Student: The target is a Fis family transcriptional regulator from Burkholderiaceae: MGRNATRRAARAGLTKEMLLPLSSGKVRALSLENHLAFATVCAGQANVGQIVNLLRVIYLAFYLRTETTSGATLRIYQQAEAALDACIGRAESGERWMLLDDERAAVERVLAIHDEQLVAVPKHRYLAAWDRLQRFITSTSGSPVPAAQAE

The starting design is a 71-residue minibinder: SKRIEKLLILAIAILFGDDDLLEEFEDYVKGLSRKDVMLLLEIMNKFKMPNFFNDDGDDFFFYFREIFEKQ

A model of the two together, with the target as the first chain:
């Protein structure tokens, strides 16, 4: 029983682990980070770092939108991104990194959906969403979320 | 470039919670465009990705160092 048998057993365990959900500890840590970023914005104490964290949540939740029934509606992600874009635009003009009341509601809705996704999703699908996001933002400056139609 | 270097330093200050460095960049943070925010997202995501594959801090530190050397 050499080193190769031990390595094969370790690889088989990692493959099966990837098919399982995220650990409850991981889910709680990710959720806490996301909600803390949101709370910091709502308290008027945000910097760009919280906005970046919230953008990542919007885009990951969009890529995972089929993992829960609550996340299926495209408009949810369009509204949350528009809220963060408006915040970024105001901050670029010298205002604080803050969300208006309707903007907070739009972002909070996606946070709640993403919490459901984190509980439901197999680890490999969560990591695949990160990979899709990273590839997209490396290759283009646009948004992963299809634009809303102008009326 | 000088702009990318500043965004990298800002990303590090955010990730590690360095309030002194964040204060130093206070005026720079106010003028960030959407494109700059998306570049920050790209940079910060590279730092965070290794944490999902294992819980060992060494892999995170390795990715951090690799990014700095490749500027």

How does it sit?

Tutor: Mainly on its third helix. Binder R34 pairs with target E81 and D85, binder L41 nestles among target V52, R56, Y59 and I137, and binder N45, K48 and M49 gather around target W130. Every structure and effect on binding here comes from computation, not experiment.

Student: Would K30A/M44Q/K48E be considered affinity-maturing?

Tutor: No, predicted affinity stays flat. Binder Q44 still meets target V52. Reversing the charge at binder position 48 removes repulsion from target R56 but turns a salt bridge with target E33 into repulsion, perhaps an even trade.

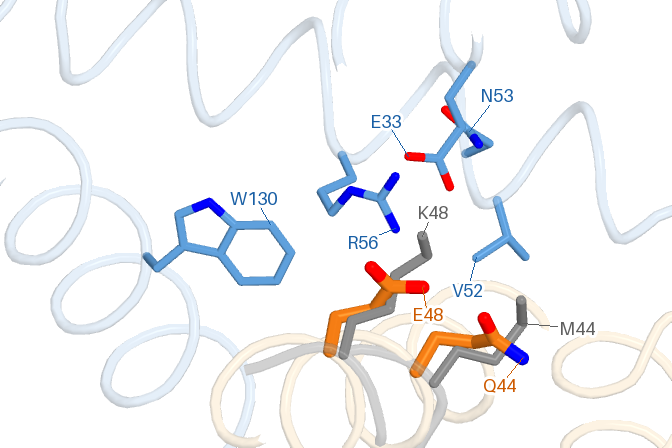
K48E and M44Q, old side chains gray and new orange, with target E33, V52 and R56 in blue. These views use one predicted model apiece and draw its polar contacts as dashes; some don't hold up in repeat predictions, and the text doesn't count them.

Student: Will I14L/L32R/F52L let the binder engage more strongly?

Tutor: No, about as strongly in the model. Binder R32 adds target W97, while binder L52 exchanges target L30 for W130.

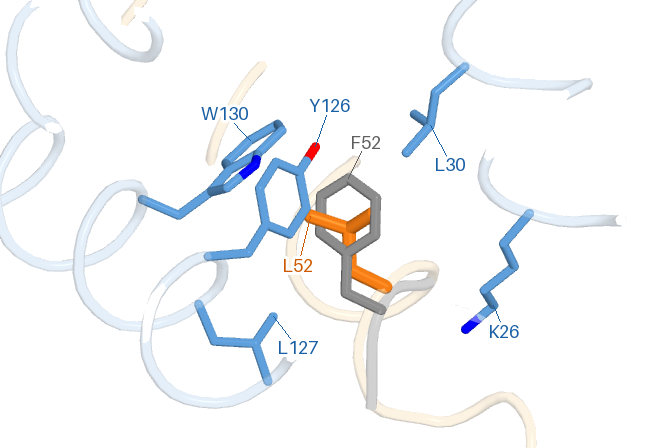
F52L near target L30, Y126, L127 and W130.

Student: How does K30S alter recognition of the target?

Tutor: Predicted recognition worsens sharply, though the pose is too uncertain to interpret. Binder K30 only grazes target A91, E92 and G94 beforehand, so contacts don't explain it.

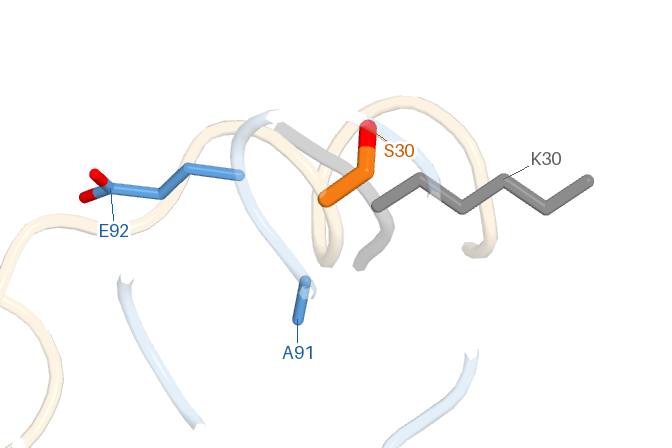
K30S near target A91 and E92.

Student: Would L10I/V29A/L40I/F53D mature affinity?

Tutor: Yes, predicted affinity rises, making this the incumbent, our best so far. Binder I40 moves from target V48 to V52, while binder A29 and D53 release target W97 and L127 respectively. The pose shifts, and binder K30 forms a backbone hydrogen bond with target E92. That reseating may help, but no single edit can claim it.

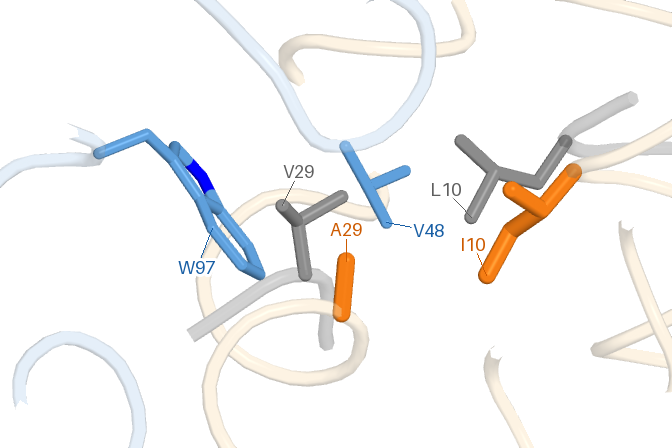
V29A and L10I with target V48 and W97.

Student: Will G31K strengthen engagement?

Tutor: No, modelled binding is far weaker. Either residue merely brushes target E92, and binder E42 loses its backbone hydrogen bond to target Q134. The contacts don't account for so large a drop.

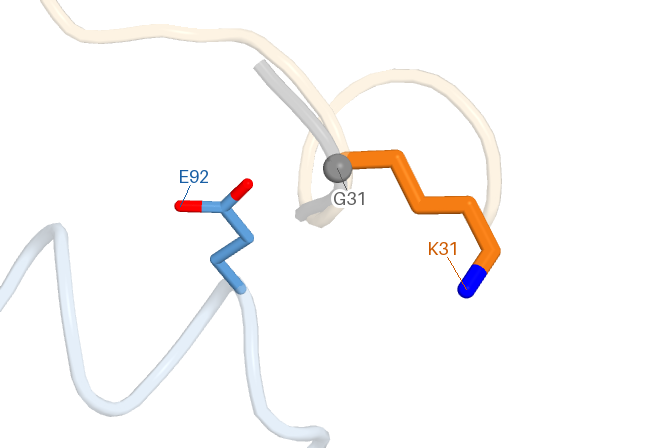
G31K beside target E92.

Student: How does G57N alter recognition?

Tutor: Predicted recognition is unchanged. Neither loop residue makes lasting contact with the target.

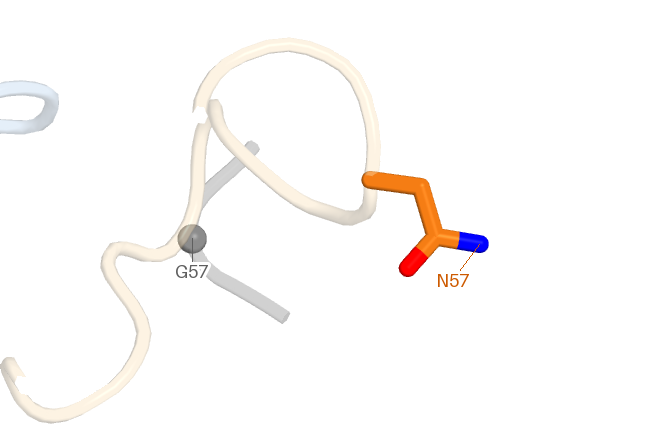
G57N, with the old binder laid onto the new pose and no target residue close enough to draw.

Student: Would G31W/M49L/F60S/F61N mature affinity?

Tutor: No, it erodes computed affinity. Binder L49 keeps target W130 but loses D131. The pose shifts and the binder's second helix loses contacts with target V48, A91 and W97, a plausible cost.

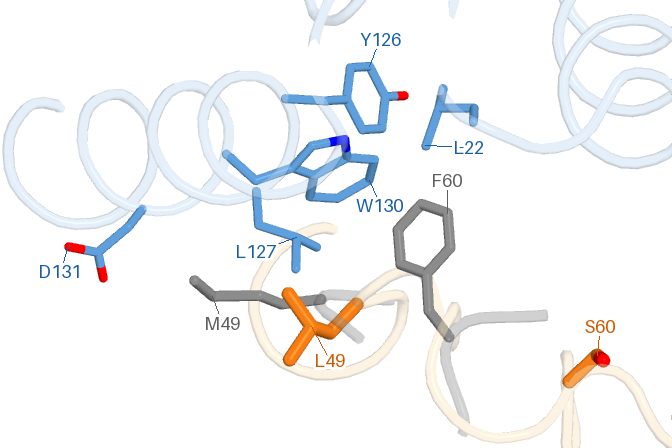
M49L and F60S with target L127, W130 and D131.

Student: Will K30W let the binder hold more strongly?

Tutor: No, less strongly, by prediction. The incumbent's K30 lies against target A91 and W97 and hydrogen-bonds to the backbone of target E92 and E95. Tryptophan keeps none of this, suggesting that the site suits a slender chain with a polar tip.

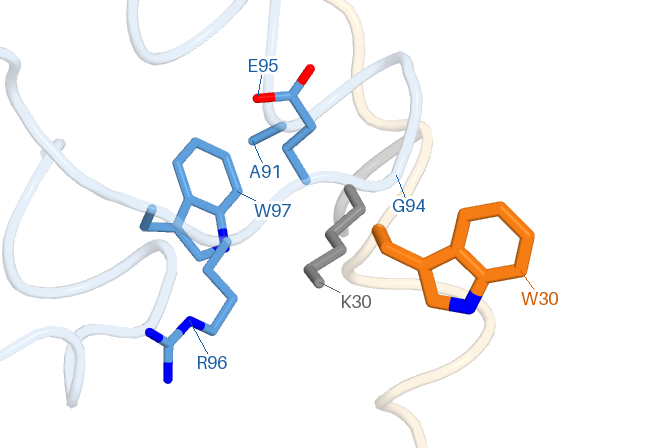
K30W near target A91, E95 and W97.

Student: What does K48E/F52Y/G57N do to recognition?

Tutor: Predicted recognition improves, and this becomes the incumbent. Binder E48 gives up lysine's salt bridge to target E33 but turns repulsion from target R56 into a bridge, and binder N45 also hydrogen-bonds to that arginine. Binder Y52 keeps target M18 and loses L127. Charge matching may contribute, but K48E is never isolated, and its earlier combination is neutral.

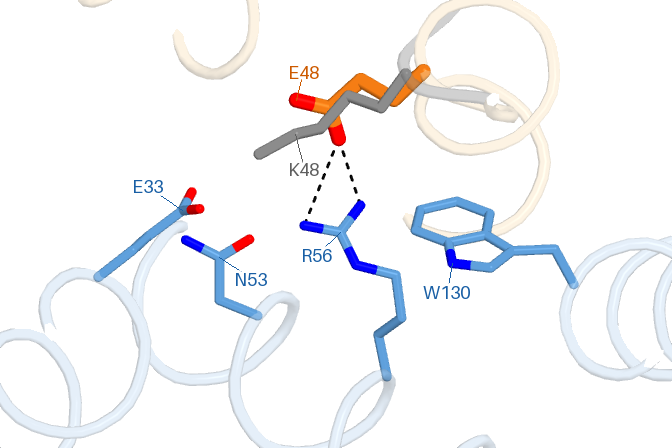
K48E with target E33, R56 and W130.

Student: Would M44Q alone be affinity-maturing?

Tutor: No, predicted affinity erodes. Methionine rests against target V52, whereas glutamine hardly reaches it. A polar amide probably suits that greasy surface less, although the first candidate, in another context, tolerates it.

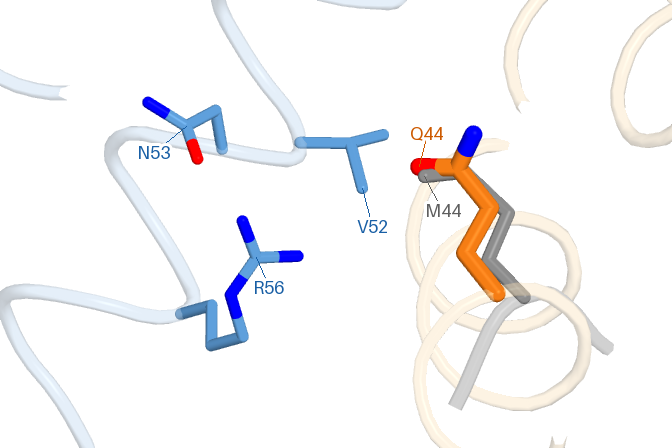
M44Q near target V52 and R56.

Student: Will R34K make engagement stronger?

Tutor: Yes, stronger in the model, giving a new incumbent. Lysine keeps the salt bridges to target E81 and D85, drops the hydrogen bond to target Y59 and gains contact with target L55. The slimmer cation apparently fits this acidic site better.

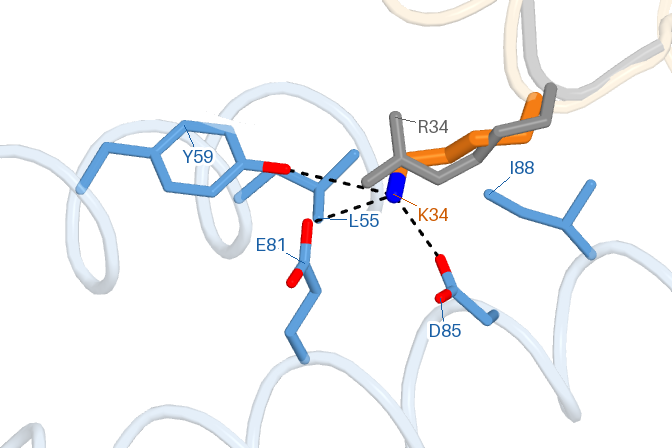
R34K among target L55, Y59, E81 and D85.

Student: How does D55G affect recognition?

Tutor: Computed recognition stays level. The aspartate has no stable partner and glycine only skims target K123. Binder D58 gains a salt bridge to target K26, without evident benefit.

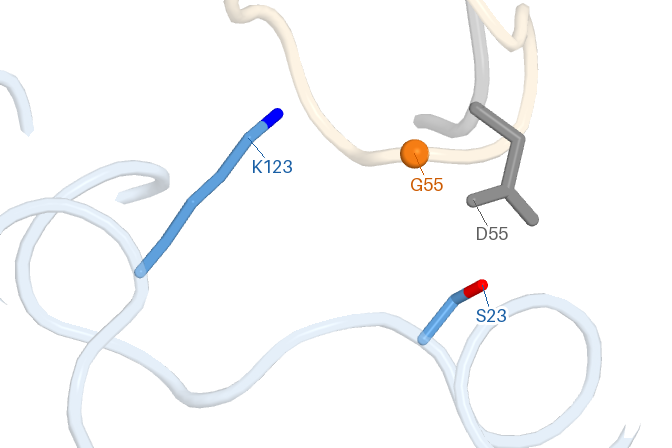
D55G near target S23 and K123, with the old binder laid onto the new pose.

Student: Would I14M/V37F/N45A/N54Q mature affinity?

Tutor: No, predicted affinity falls steeply. Binder F37 reaches beyond target I88 to V48, I51, V52, L55 and W97, but the pose shifts and binder L41 loses target Y59 and I137. Binder A45 also forfeits the hydrogen bond to target R56. The ring may wedge the helix out of place, though the edits aren't separated.

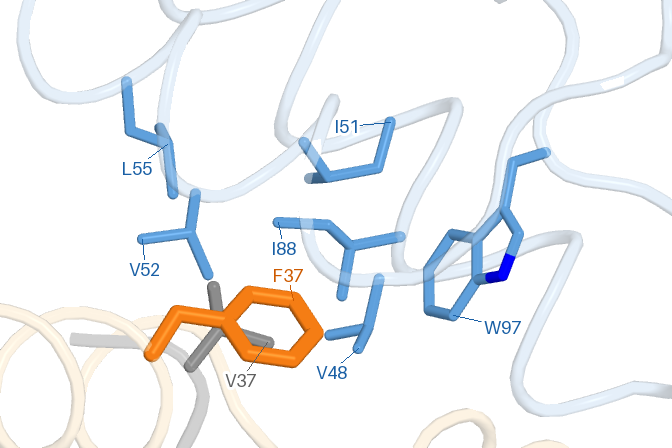
V37F among target V48, V52, L55, I88 and W97.

Student: Will A29I/G31K/V37I/E42H tighten engagement?

Tutor: No, expected binding is about as strong. Binder I37 keeps target I88, and binder H42 adds contact with target Q134. In a shifted pose, binder K31 bonds to target E92's backbone as binder K30 lets go of it, which may explain why G31K is tolerated here.

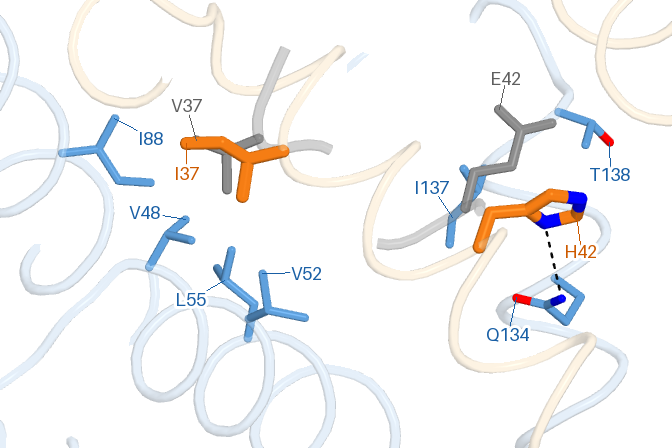
E42H and V37I with target I88, Q134, I137 and T138.

Student: How does E42W/K46Q/E48R/D55F alter recognition?

Tutor: Predicted recognition is unchanged. Binder W42 still lies along target I137 and T138. Binder R48 faces repulsion from target R56 but recovers the bridge to target E33, so either charge seems able to find a partner.

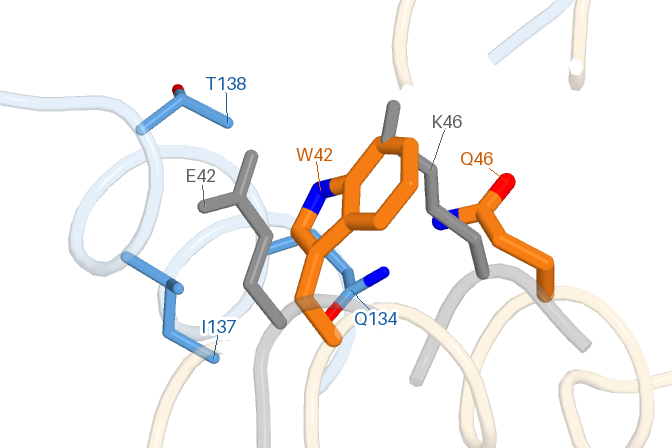
E42W and K46Q with target Q134, I137 and T138.

Student: Would A29L/N45T/E48V count as affinity-maturing?

Tutor: No, it badly erodes predicted affinity. Binder positions 45 and 48 still touch target W130 but lose their hydrogen bond and salt bridge to target R56. The pose shifts, and binder K30 loses target A91, E92 and G94. Either set of losses could matter.

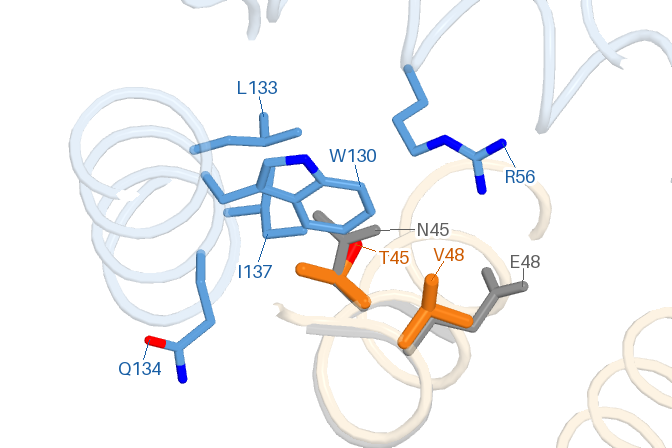
N45T and E48V with target R56, W130 and Q134.

Student: Will E26I/V37L/D55N let it engage more strongly?

Tutor: No, less strongly in the model. Binder L37 adds target V52, but binder L41 loses target Y59 and binder K30 loses target A91. As with phenylalanine, extra reach at position 37 may disturb its neighbours.

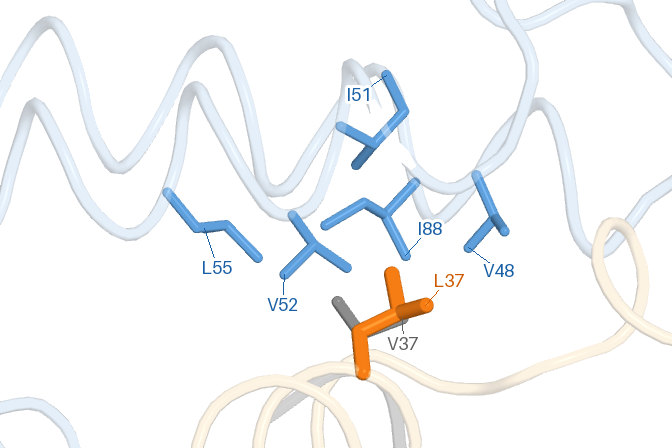
V37L near target V52, L55 and I88.

Student: How does G31K/E42S/M49L change recognition?

Tutor: Predicted recognition holds steady. Binder S42 loses target T138 and binder L49 disengages. The pose shifts, with possible compensation from new hydrogen bonds to the target backbone: binder K31 to target E92, and binder K35 to target F136 and S139.

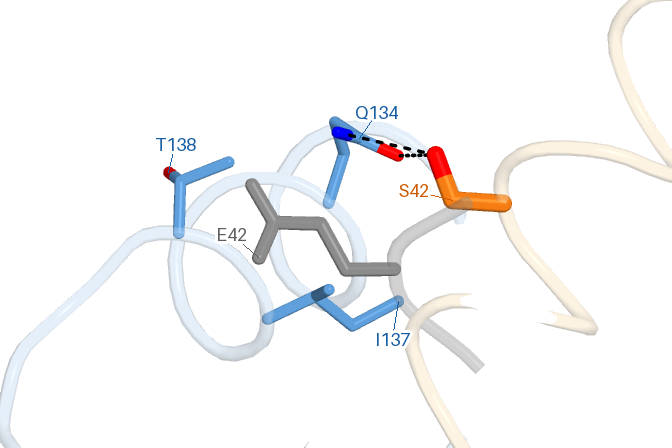
E42S with target Q134, I137 and T138.

Student: Which design comes out best?

Tutor: The incumbent carrying L10I/V29A/R34K/L40I/K48E/F52Y/F53D/G57N. It has a confidently modelled interface and is predicted to bind far better than the start: SKRIEKLLIIAIAILFGDDDLLEEFEDYAKGLSKKDVMLILEIMNKFEMPNYDNDDNDDFFFYFREIFEKQ

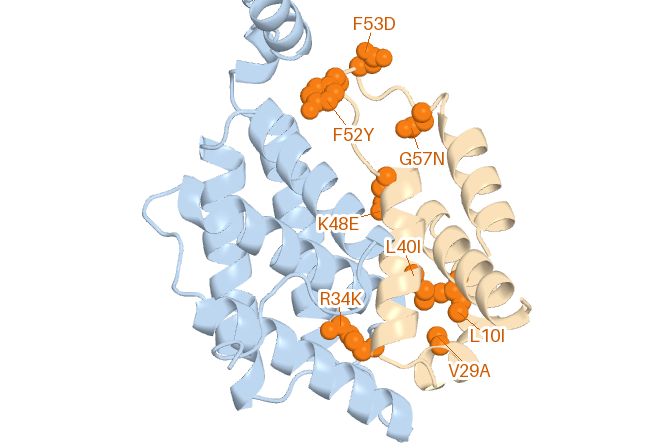
The final complex, target pale blue and binder pale orange, with side chains that differ from the start as orange spheres.

Student: So what does this target want from a binder?

Tutor: The predictions favor a hydrophobic face on the third helix: binder V37 against target I88, binder M38 and L41 against target Y59, and binder I40, L41 and M44 around target V52.

Polar anchors flank that face. Lysine at binder position 34, the only improvement traced to a single edit, meets target E81 and D85. Binder K30, beside a small A29, holds the target backbone around E92 to E95. Binder N45 and E48 engage target R56 while covering target W130. Binder position 42 looks permissive, as do loop positions 55 and 57.

The predictions disfavor serine or tryptophan at binder position 30 and, as lone edits, M44Q and G31K. More tentatively, since the evidence comes from combined edits, they argue against phenylalanine or leucine at binder position 37 and against removing the polar contacts of binder positions 45 and 48.